# Tuning a nanobody against a bacterial cupin

The target is a bacterial mannose-6-phosphate isomerase-like protein of the cupin superfamily, or possibly one domain of it.

Target sequence: MKVGIYGPRGHDPQGPHIRDEIYVIISGTGTFVKNDERRPFQPLDLLFVEAGATHRFEDFTEDFATWVLFWGPKGGEMLSTSFKN

Starting nanobody (VHH), 125 residues: EVQLVESGGGVVQPGGSLRLSCAASGFTSRFDINYWYRQAAGIERELIAYISPFAPPYYVDSVKGRFTISRDNSENTMYLQMNSLRAEDTGLYYCARNDIAFIDDPPDPPDIDHWGQGTLVTVSS

A model of the two together, with the target as the first chain:
């Protein structure tokens, strides 16, 4: 598992990642876009991103910062295991 | 688009000094990690030093006490001051950056987000 902090300035240029990831918002507000679905975010929000999903932060305040956590296999857990209820 | 441009390489005698610079342009992050790697002929790129927002600068044992990494955030420039240079320090020196400031473990070269073109340092008599 890898843990880091991400705080883009002005523009978020990131592309899809090969592992599942979680963002835990530290500070700031803005819009989170995943697979073309848009939702607002605020501190303490937890945002899940499955491996391969296109995602980015938009319209965020200058104080935006987030934890990001990556874990699991390449391609994500869905590709390595069956979904179970 | 991040662009990293190294400068300051050259030919120097053993025991001499050089100061390398790495100027960055394009996308910037509040919490990035900046690295220096070097590559001698016939070997893989090796980490030398890095600077992060969370801890004092890190140095590998072979350069500790001789090299000093620093940065000027107002100009988005990182430096490597190299003193007491030795023949084994000869190589191509790269600056590198990750956009996510990971807490631990410097990445292996394939996992680096951005690389410079490299600047050559030659230490010879």
């Amino acid at each position: 598992m890898k843990v880091g902090i991400y705080g883009p300035r002005g523009h978020d240029p990131q592309g899809p990642h090969i592992r599942d990831e979680i963002y835990v918002i530290i500070s700031g507000t803005g819009t989170f876009v995943k697979n073309d679905e848009r939702r607002p975010f605020q501190p303490l929000d937890l945002l899940f991103v499955e491996a391969g999903a296109t995602h980015r932060f938009e319209d965020f305040t200058e104080d935006f910062a987030t934890w990001v956590l990556f874990w699991g296999p390449k391609g994500g857990e869905m590709l390595s295991t069956s979904f179970k209820n | 688009e991040v662009q990293l441009v190294e400068s300051g390489g050259g030919v120097v005698q053993p025991g001499g000094s050089l100061r390398l610079s790495c100027a960055a342009s394009g996308f910037t992050s509040r919490f990035d990690i900046n690295y220096w790697y070097r590559q001698a002929a016939g070997i893989e790129r090796e980490l030398i030093a890095y600077i992060s927002p969370f801890a004092p600068p890190y140095y590998v044992d072979s350069v500790k006490g001789r090299f000093t990494i620093s940065r000027d955030n107002s100009e988005n420039t990182m430096y490597l001051q190299m003193n007491s240079l030795r023949a084994e320090d000869t190589g191509l020196y790269y600056c590198a950056r990750n956009d996510i400031a990971f807490i631990d473990d410097p990445p292996d070269p394939p996992d680096i987000d951005h690389w410079g073109q490299g600047t050559l340092v030659t230490v010879s008599s």

The site includes the target's K2–Y6 strand, the following loop from G7 to H17, and a loop and strand running from E62 to F70. The nanobody meets it mainly through CDR1 and CDR3. Numbering is sequential along each chain and follows no antibody scheme.

All structures and binding effects here are computed predictions, not experimental findings. Each mutant is made from, and compared with, the baseline: the best design so far.

## Along the target's first strand and loop

Binder S29 hydrogen-bonds to the backbone of target G7, while binder I103 touches target V3 and pairs with its backbone. Would you estimate that S29I with I103F improves, impairs or maintains binding?

It likely impairs binding. F103 keeps the pairing and reaches target G4, I5 and W67, but I29 has no steady contact. The pose shifts and binder F27 loses its packing, which may outweigh the gains.

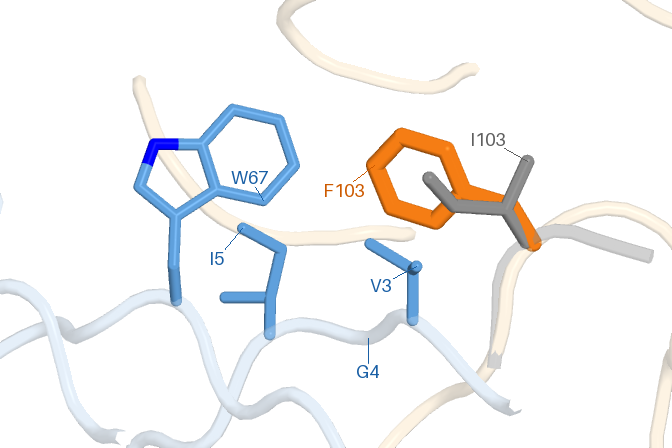
I103F beside target V3, G4, I5 and W67, with the old side chain gray, the new one orange and the target's residues blue. Here and below, any dashes link polar atoms that lie close in one sampled model; the text counts only contacts that most of the models share.

Binder F27 rests against target Y6, P8 and P13. Binder R30 touches target R9 and hydrogen-bonds to the backbone at G7, D63 and F64. F27Q with R30Y: keep or toss?

Toss; predicted binding worsens greatly. Q27 only grazes target R9, and Y30 keeps the G7 bond but loses those to D63 and F64. Two anchors probably weaken at once.

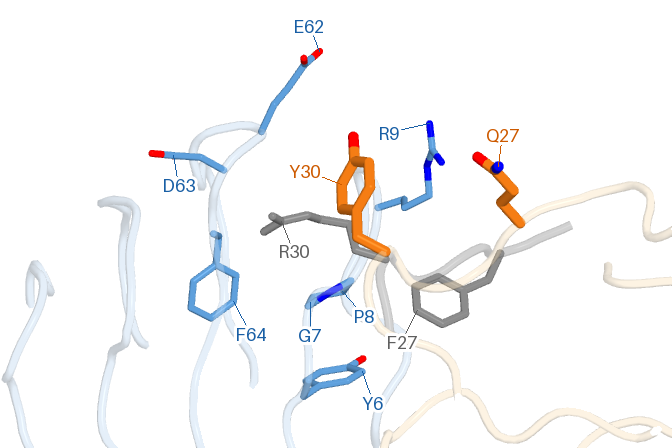
R30Y and F27Q near target Y6 to R9 and E62 to F64.

Binder T28 shares a backbone hydrogen bond with target R9, next to where binder F27 covers target Y6, P8 and P13. Could F27W with T28Q give a tighter hold?

Yes, a tighter hold is predicted, and both substitutions enter the baseline. Q28 preserves the backbone bond. W27 keeps the ring contacts, adds target H11, and hydrogen-bonds to the backbone at R9 and H11. Tryptophan's larger ring and NH donor plausibly suit this loop, although the two substitutions are not tested apart.

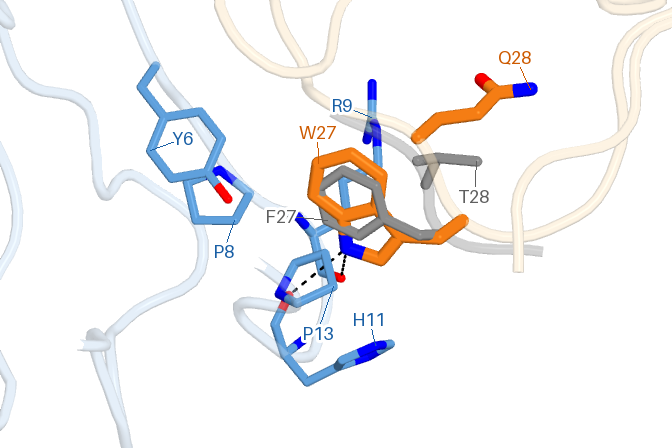
F27W and T28Q with target Y6, P8, R9, H11 and P13.

Binder W27 now sits among target Y6, P8, H11 and P13, whereas binder D99 only brushes Y6. Is there any binding penalty from W27A with D99N?

Yes, a penalty is predicted. A27 holds no steady contact, and N99 merely skims target I5 and Y6. A methyl group is probably too small to replace the indole.

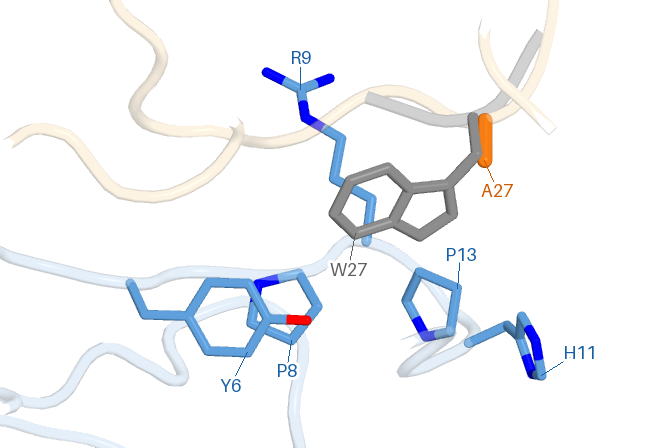
W27A with target Y6, P8, R9, H11 and P13.

Binder R30 bonds to the target backbone at G7, D63 and F64, and binder F31 lies against target I5, Y6, G7 and A65. Does R30Y with F31H improve, impair or maintain binding?

It likely impairs binding severely. Y30 touches only target R9, and H31 retains only I5 and A65. Lost hydrogen bonds and a more polar ring on a hydrophobic patch may both contribute.

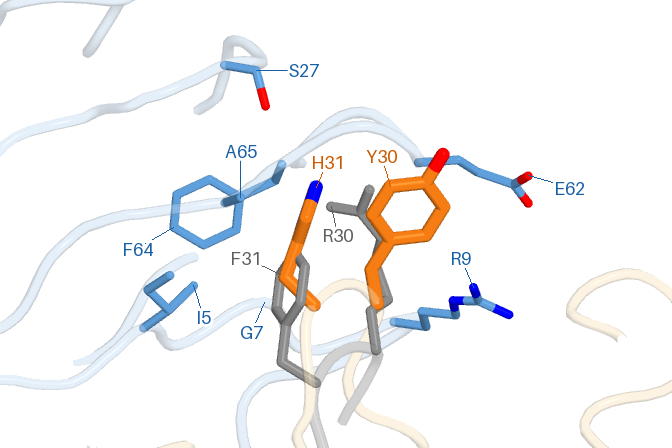
R30Y and F31H near target I5, G7, R9, F64 and A65.

Binder W27 packs into the target's P8–P13 loop and bonds to its backbone, while binder D99 hardly reaches target Y6. W27D with D99W: keep or toss?

Toss; modelled binding worsens. W99 settles against target Y6 and P13, but D27 only grazes H11. An indole supplied from CDR3 apparently cannot make up for the one removed from CDR1.

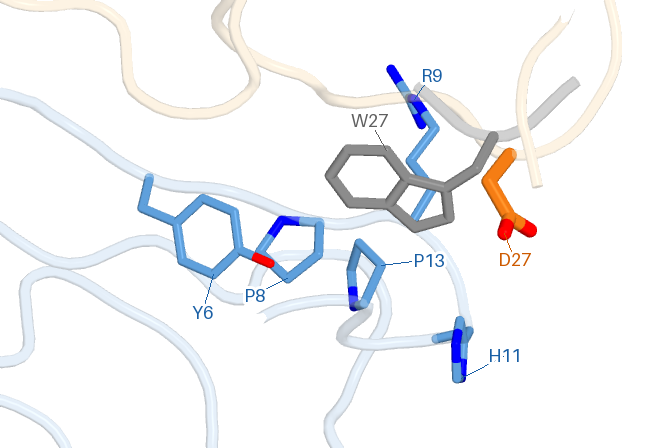
W27D with target Y6, P8, R9, H11 and P13.

Binder R30 links target G7 to D63 and F64, beside binder F31 on target I5 and A65. Could R30Y with F31W tighten the hold?

No, the predicted hold is much looser. W31 adds target I26, but the pose shifts, Y30 has no stable partner, and binder W27 loses its hydrogen bonds. Two bulky replacements may be more than this site accommodates.

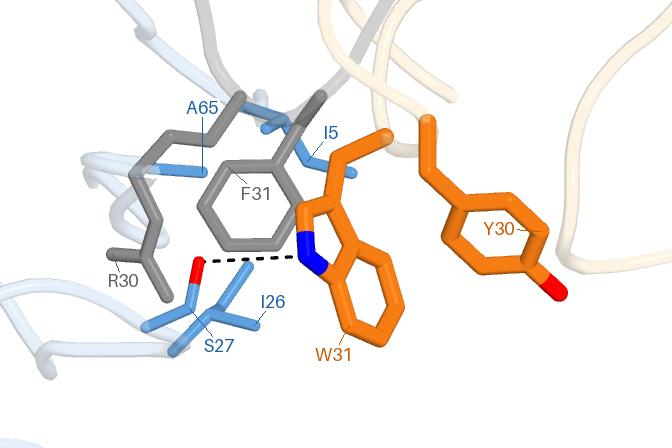
F31W and R30Y near target I5, I26, S27 and A65, with the old binder laid onto the new pose.

Binder S29 bonds to the backbone of target G7, and binder D99 lightly touches target Y6. Any penalty from S29Y with D99S?

Yes, a large one is predicted. In a shifted pose, S99 gains a backbone bond to target G7, but Y29 finds no lasting contact and binder W27 leaves target Y6 and P8. As with isoleucine, bulk at position 29 may displace CDR1.

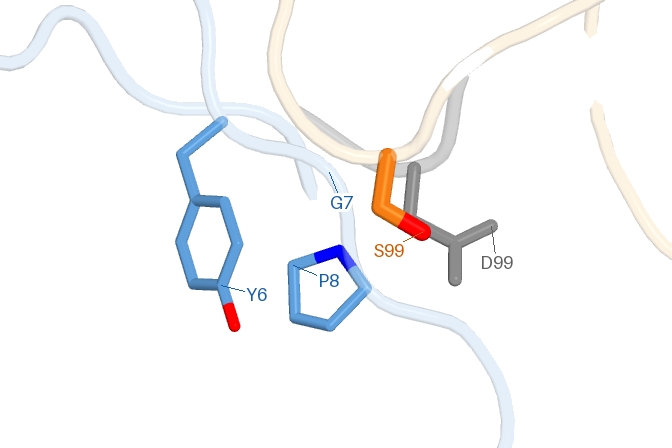
D99S near target Y6, G7 and P8, with the old binder laid onto the new pose.

Binder W27 bonds to the target backbone at R9 and H11, and binder Q28 pairs with target R9. Would W27F with Q28P improve, impair or maintain binding?

It likely impairs binding. P28 still makes a backbone bond to target R9, but F27 only brushes that residue. Phenylalanine packs here in the starting design, so proline's rigidity may compound the loss of the indole.

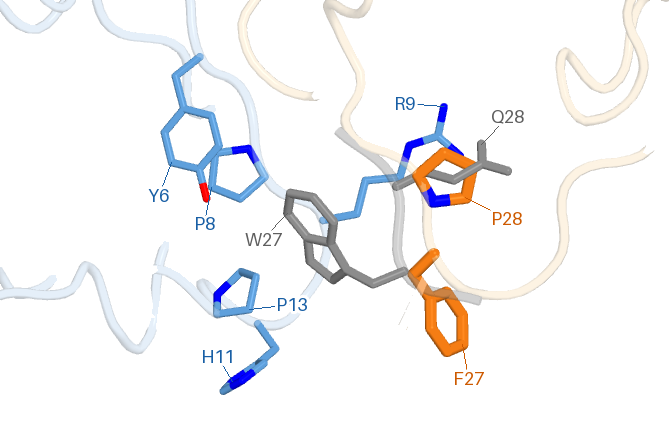
W27F and Q28P with target Y6, P8, R9, H11 and P13.

## CDR1 and the CDR3 strand pairing

Binder A101 pairs backbone to backbone with target I5, while binder R30 reaches target G7, R9, D63 and F64. R30W with A101F: keep or toss?

Toss; computed binding falls sharply. F101 retains the pairing without adding packing. W30 lies against target I5, with arginine's hydrogen bonds gone, and binder W27 loses target Y6 and P8, suggesting that CDR1 is dislodged.

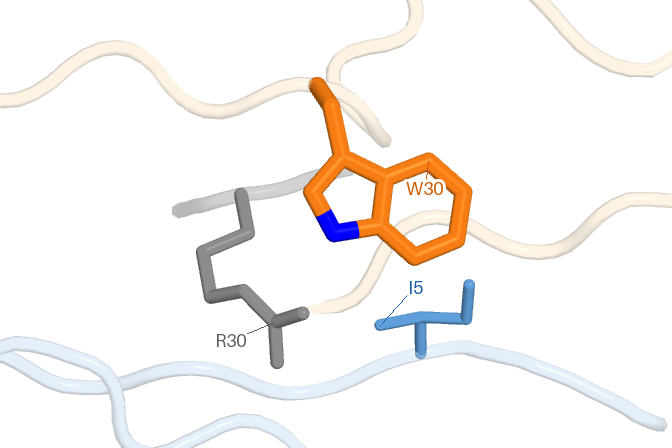
R30W beside target I5, with the old binder laid onto the new pose.

Binder D104 bonds to the target backbone at V3, as binder R30 does at G7, D63 and F64. Could R30L with D104E strengthen the grip?

No, a far weaker grip is expected. E104 keeps its bond, but L30 has no steady contact, and binder W27 and Q28 lose their bonds to target R9. Leucine's lack of reach and of side-chain donors is a plausible cause.

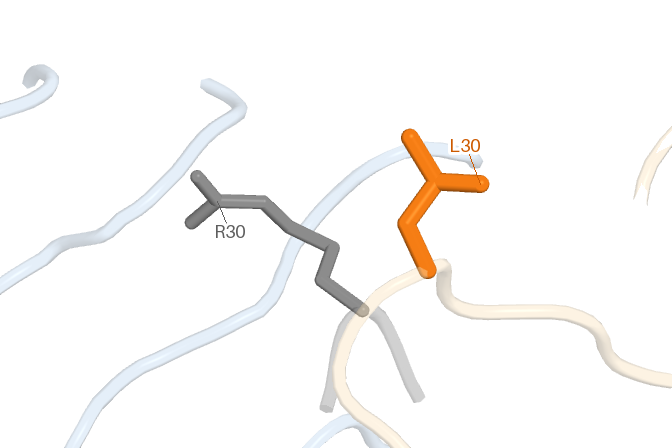
R30L, with the old binder laid onto the new pose and no target residue near enough to draw.

Binder W27 both packs against and bonds to the target's P8–P13 loop, and binder A101 pairs with target I5. Any penalty from W27Y with A101L?

Yes, there is a predicted cost. L101 keeps the pairing, while Y27 touches only target P8 and P13. Tyrosine's hydroxyl seems unable to reproduce the bonds that tryptophan makes.

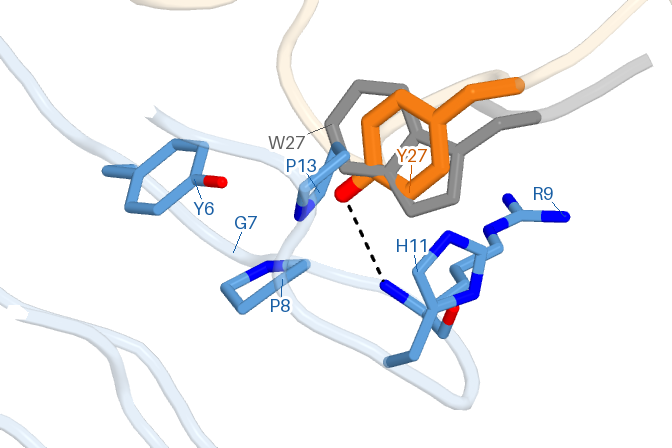
W27Y near target Y6 to R9, H11 and P13.

## CDR3 side chains and their CDR1 neighbours

Binder D99 and D105 make only glancing contact with target Y6 and K2, respectively. Do you expect D99M with D105Q to improve, impair or maintain binding?

It likely maintains binding, and the baseline stays. M99 meets target P13 and Q14, and Q105 has no steady partner. Binder D111 gains a salt bridge to target K2, while binder Q28 loses its backbone bond, so gains and losses may cancel.

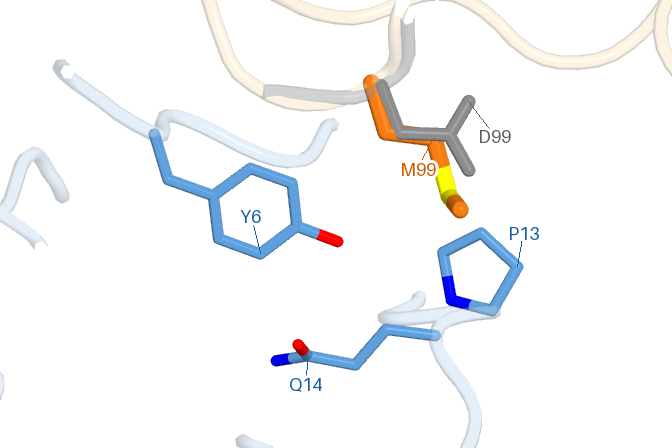
D99M with target Y6, P13 and Q14.

Binder I100 covers target G4, Y6, V68 and F70, and binder R30 bonds to target G7, D63 and F64. R30S with I100N: keep or toss?

Toss; predicted binding is far worse. No reliable pose emerges, so there are no new contacts to interpret. Shortening the arginine while putting an amide on a hydrophobic surface may undermine both loops.

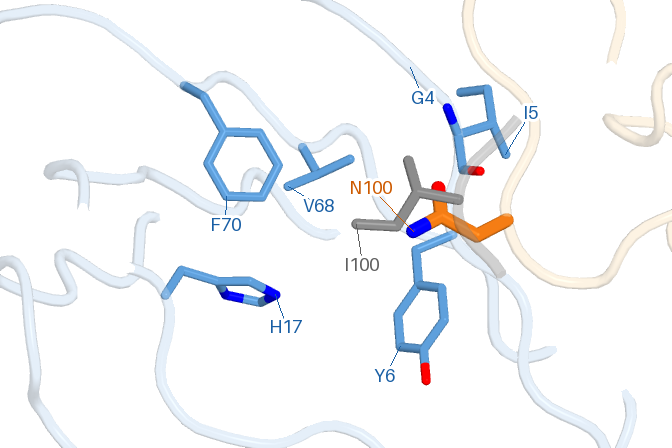
I100N near target G4, I5, Y6, H17, V68 and F70.

Binder I100 occupies that same hydrophobic surface, whereas binder P107 has no steady target contact. Could I100M with P107Y give a tighter hold?

Yes, the modelled hold is tighter, and both substitutions join the baseline. M100 lies against target Y6, V68 and F70, while Y107 makes no lasting contact. Binder D104 gains packing with target K2, although binder Q28 and S29 lose their hydrogen bonds. Flexible methionine may fit better, or removing proline may relax CDR3; the contacts do not settle it.

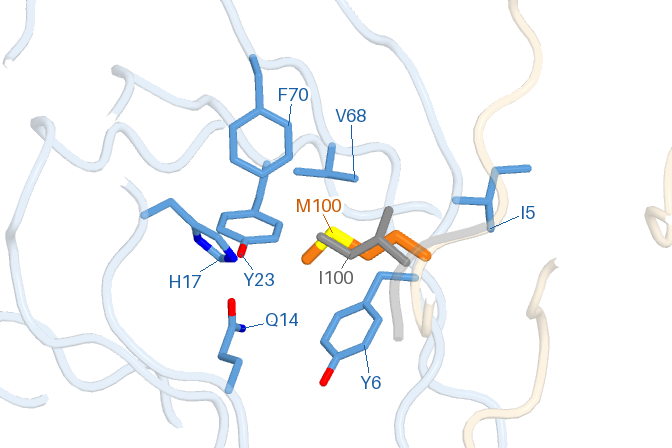
I100M near target Y6, Q14, H17, Y23, V68 and F70.

Binder S29 now just skims target G7 and R9, and binder Y107 has no stable target partner. Any penalty from S29R with Y107N?

Yes, a heavy one is predicted. N107 stays unengaged and R29 reaches target P13, but binder W27 loses target Y6, P8 and its bond to R9. Again, a larger residue at 29 appears to unseat the ring at 27.

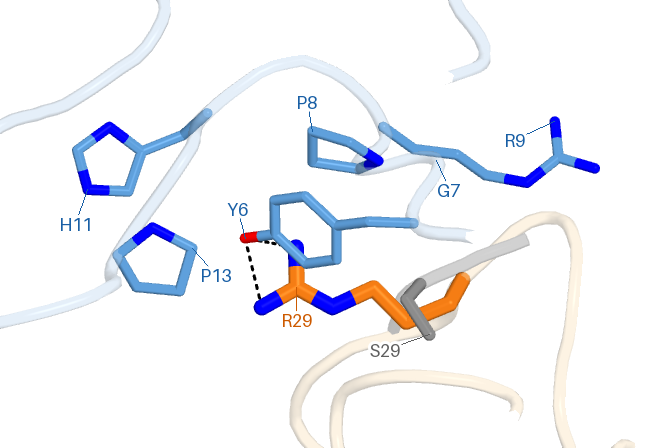
S29R near target Y6 to R9, H11 and P13.

Binder D104 forms a salt bridge with target K2, which binder P110 only grazes. Would D104E with P110L improve, impair or maintain binding?

It likely maintains binding, and neither substitution is carried forward. Neither new residue holds a steady contact, but binder D111 takes up a salt bridge to target K2, perhaps compensating.

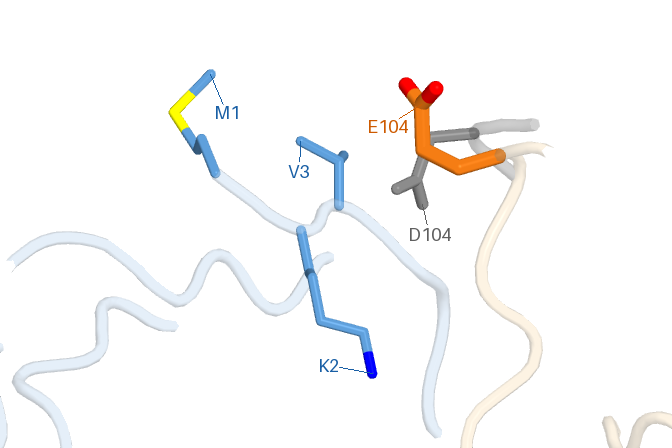
D104E with target M1, K2 and V3.

Binder W27 bonds to the target backbone at R9 and H11. Binder R30 does so at G7, D63 and F64, but lies near the like charge of target R9. W27F with R30H: keep or toss?

Toss; predicted binding worsens. F27 preserves the packing without the hydrogen bonds. H30 bonds to target G7 and R9 but loses D63 and F64. Those lost bonds probably matter more than any relief from charge repulsion.

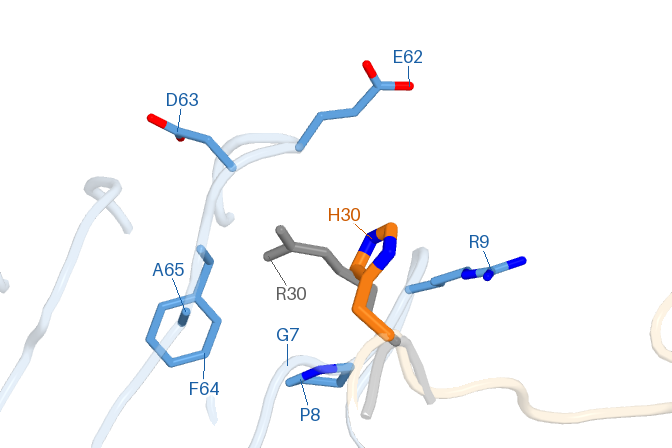
R30H near target G7 to R9 and E62 to A65.

## The whole interface

The best design carries F27W, T28Q, I100M and P107Y. It has a confidently modelled interface and is predicted to bind far better than the starting nanobody.

Final sequence: EVQLVESGGGVVQPGGSLRLSCAASGWQSRFDINYWYRQAAGIERELIAYISPFAPPYYVDSVKGRFTISRDNSENTMYLQMNSLRAEDTGLYYCARNDMAFIDDPYDPPDIDHWGQGTLVTVSS

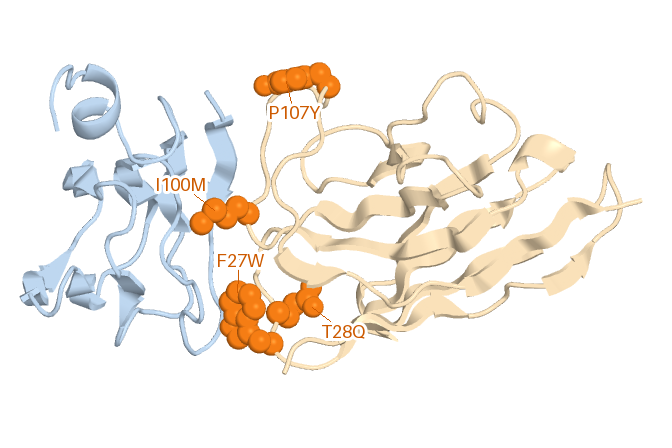
The final complex, with the target pale blue, the binder pale orange and side chains that differ from the start as orange spheres.

In CDR1, the predictions favor side chains that combine packing with hydrogen bonds to the target's backbone: tryptophan at 27 for the P8–P13 loop, and arginine at 30 for D63 and F64. They also favor a small serine at 29 and phenylalanine at 31, which shares target I5 with binder F54 of CDR2.

In CDR3, they favor a hydrophobic side chain such as methionine at 100, over target Y6, V68 and F70. Binder A101 and I103 pair with the target's strand at I5 and V3, binder F102 covers target K2 and F70, and an acidic binder residue sits near K2.

Since substitutions come in pairs, these preferences remain inferences. The predictions argue against adding bulk at binder position 29, replacing W27 or R30, and gaining new hydrophobic contacts at the cost of CDR1's fit.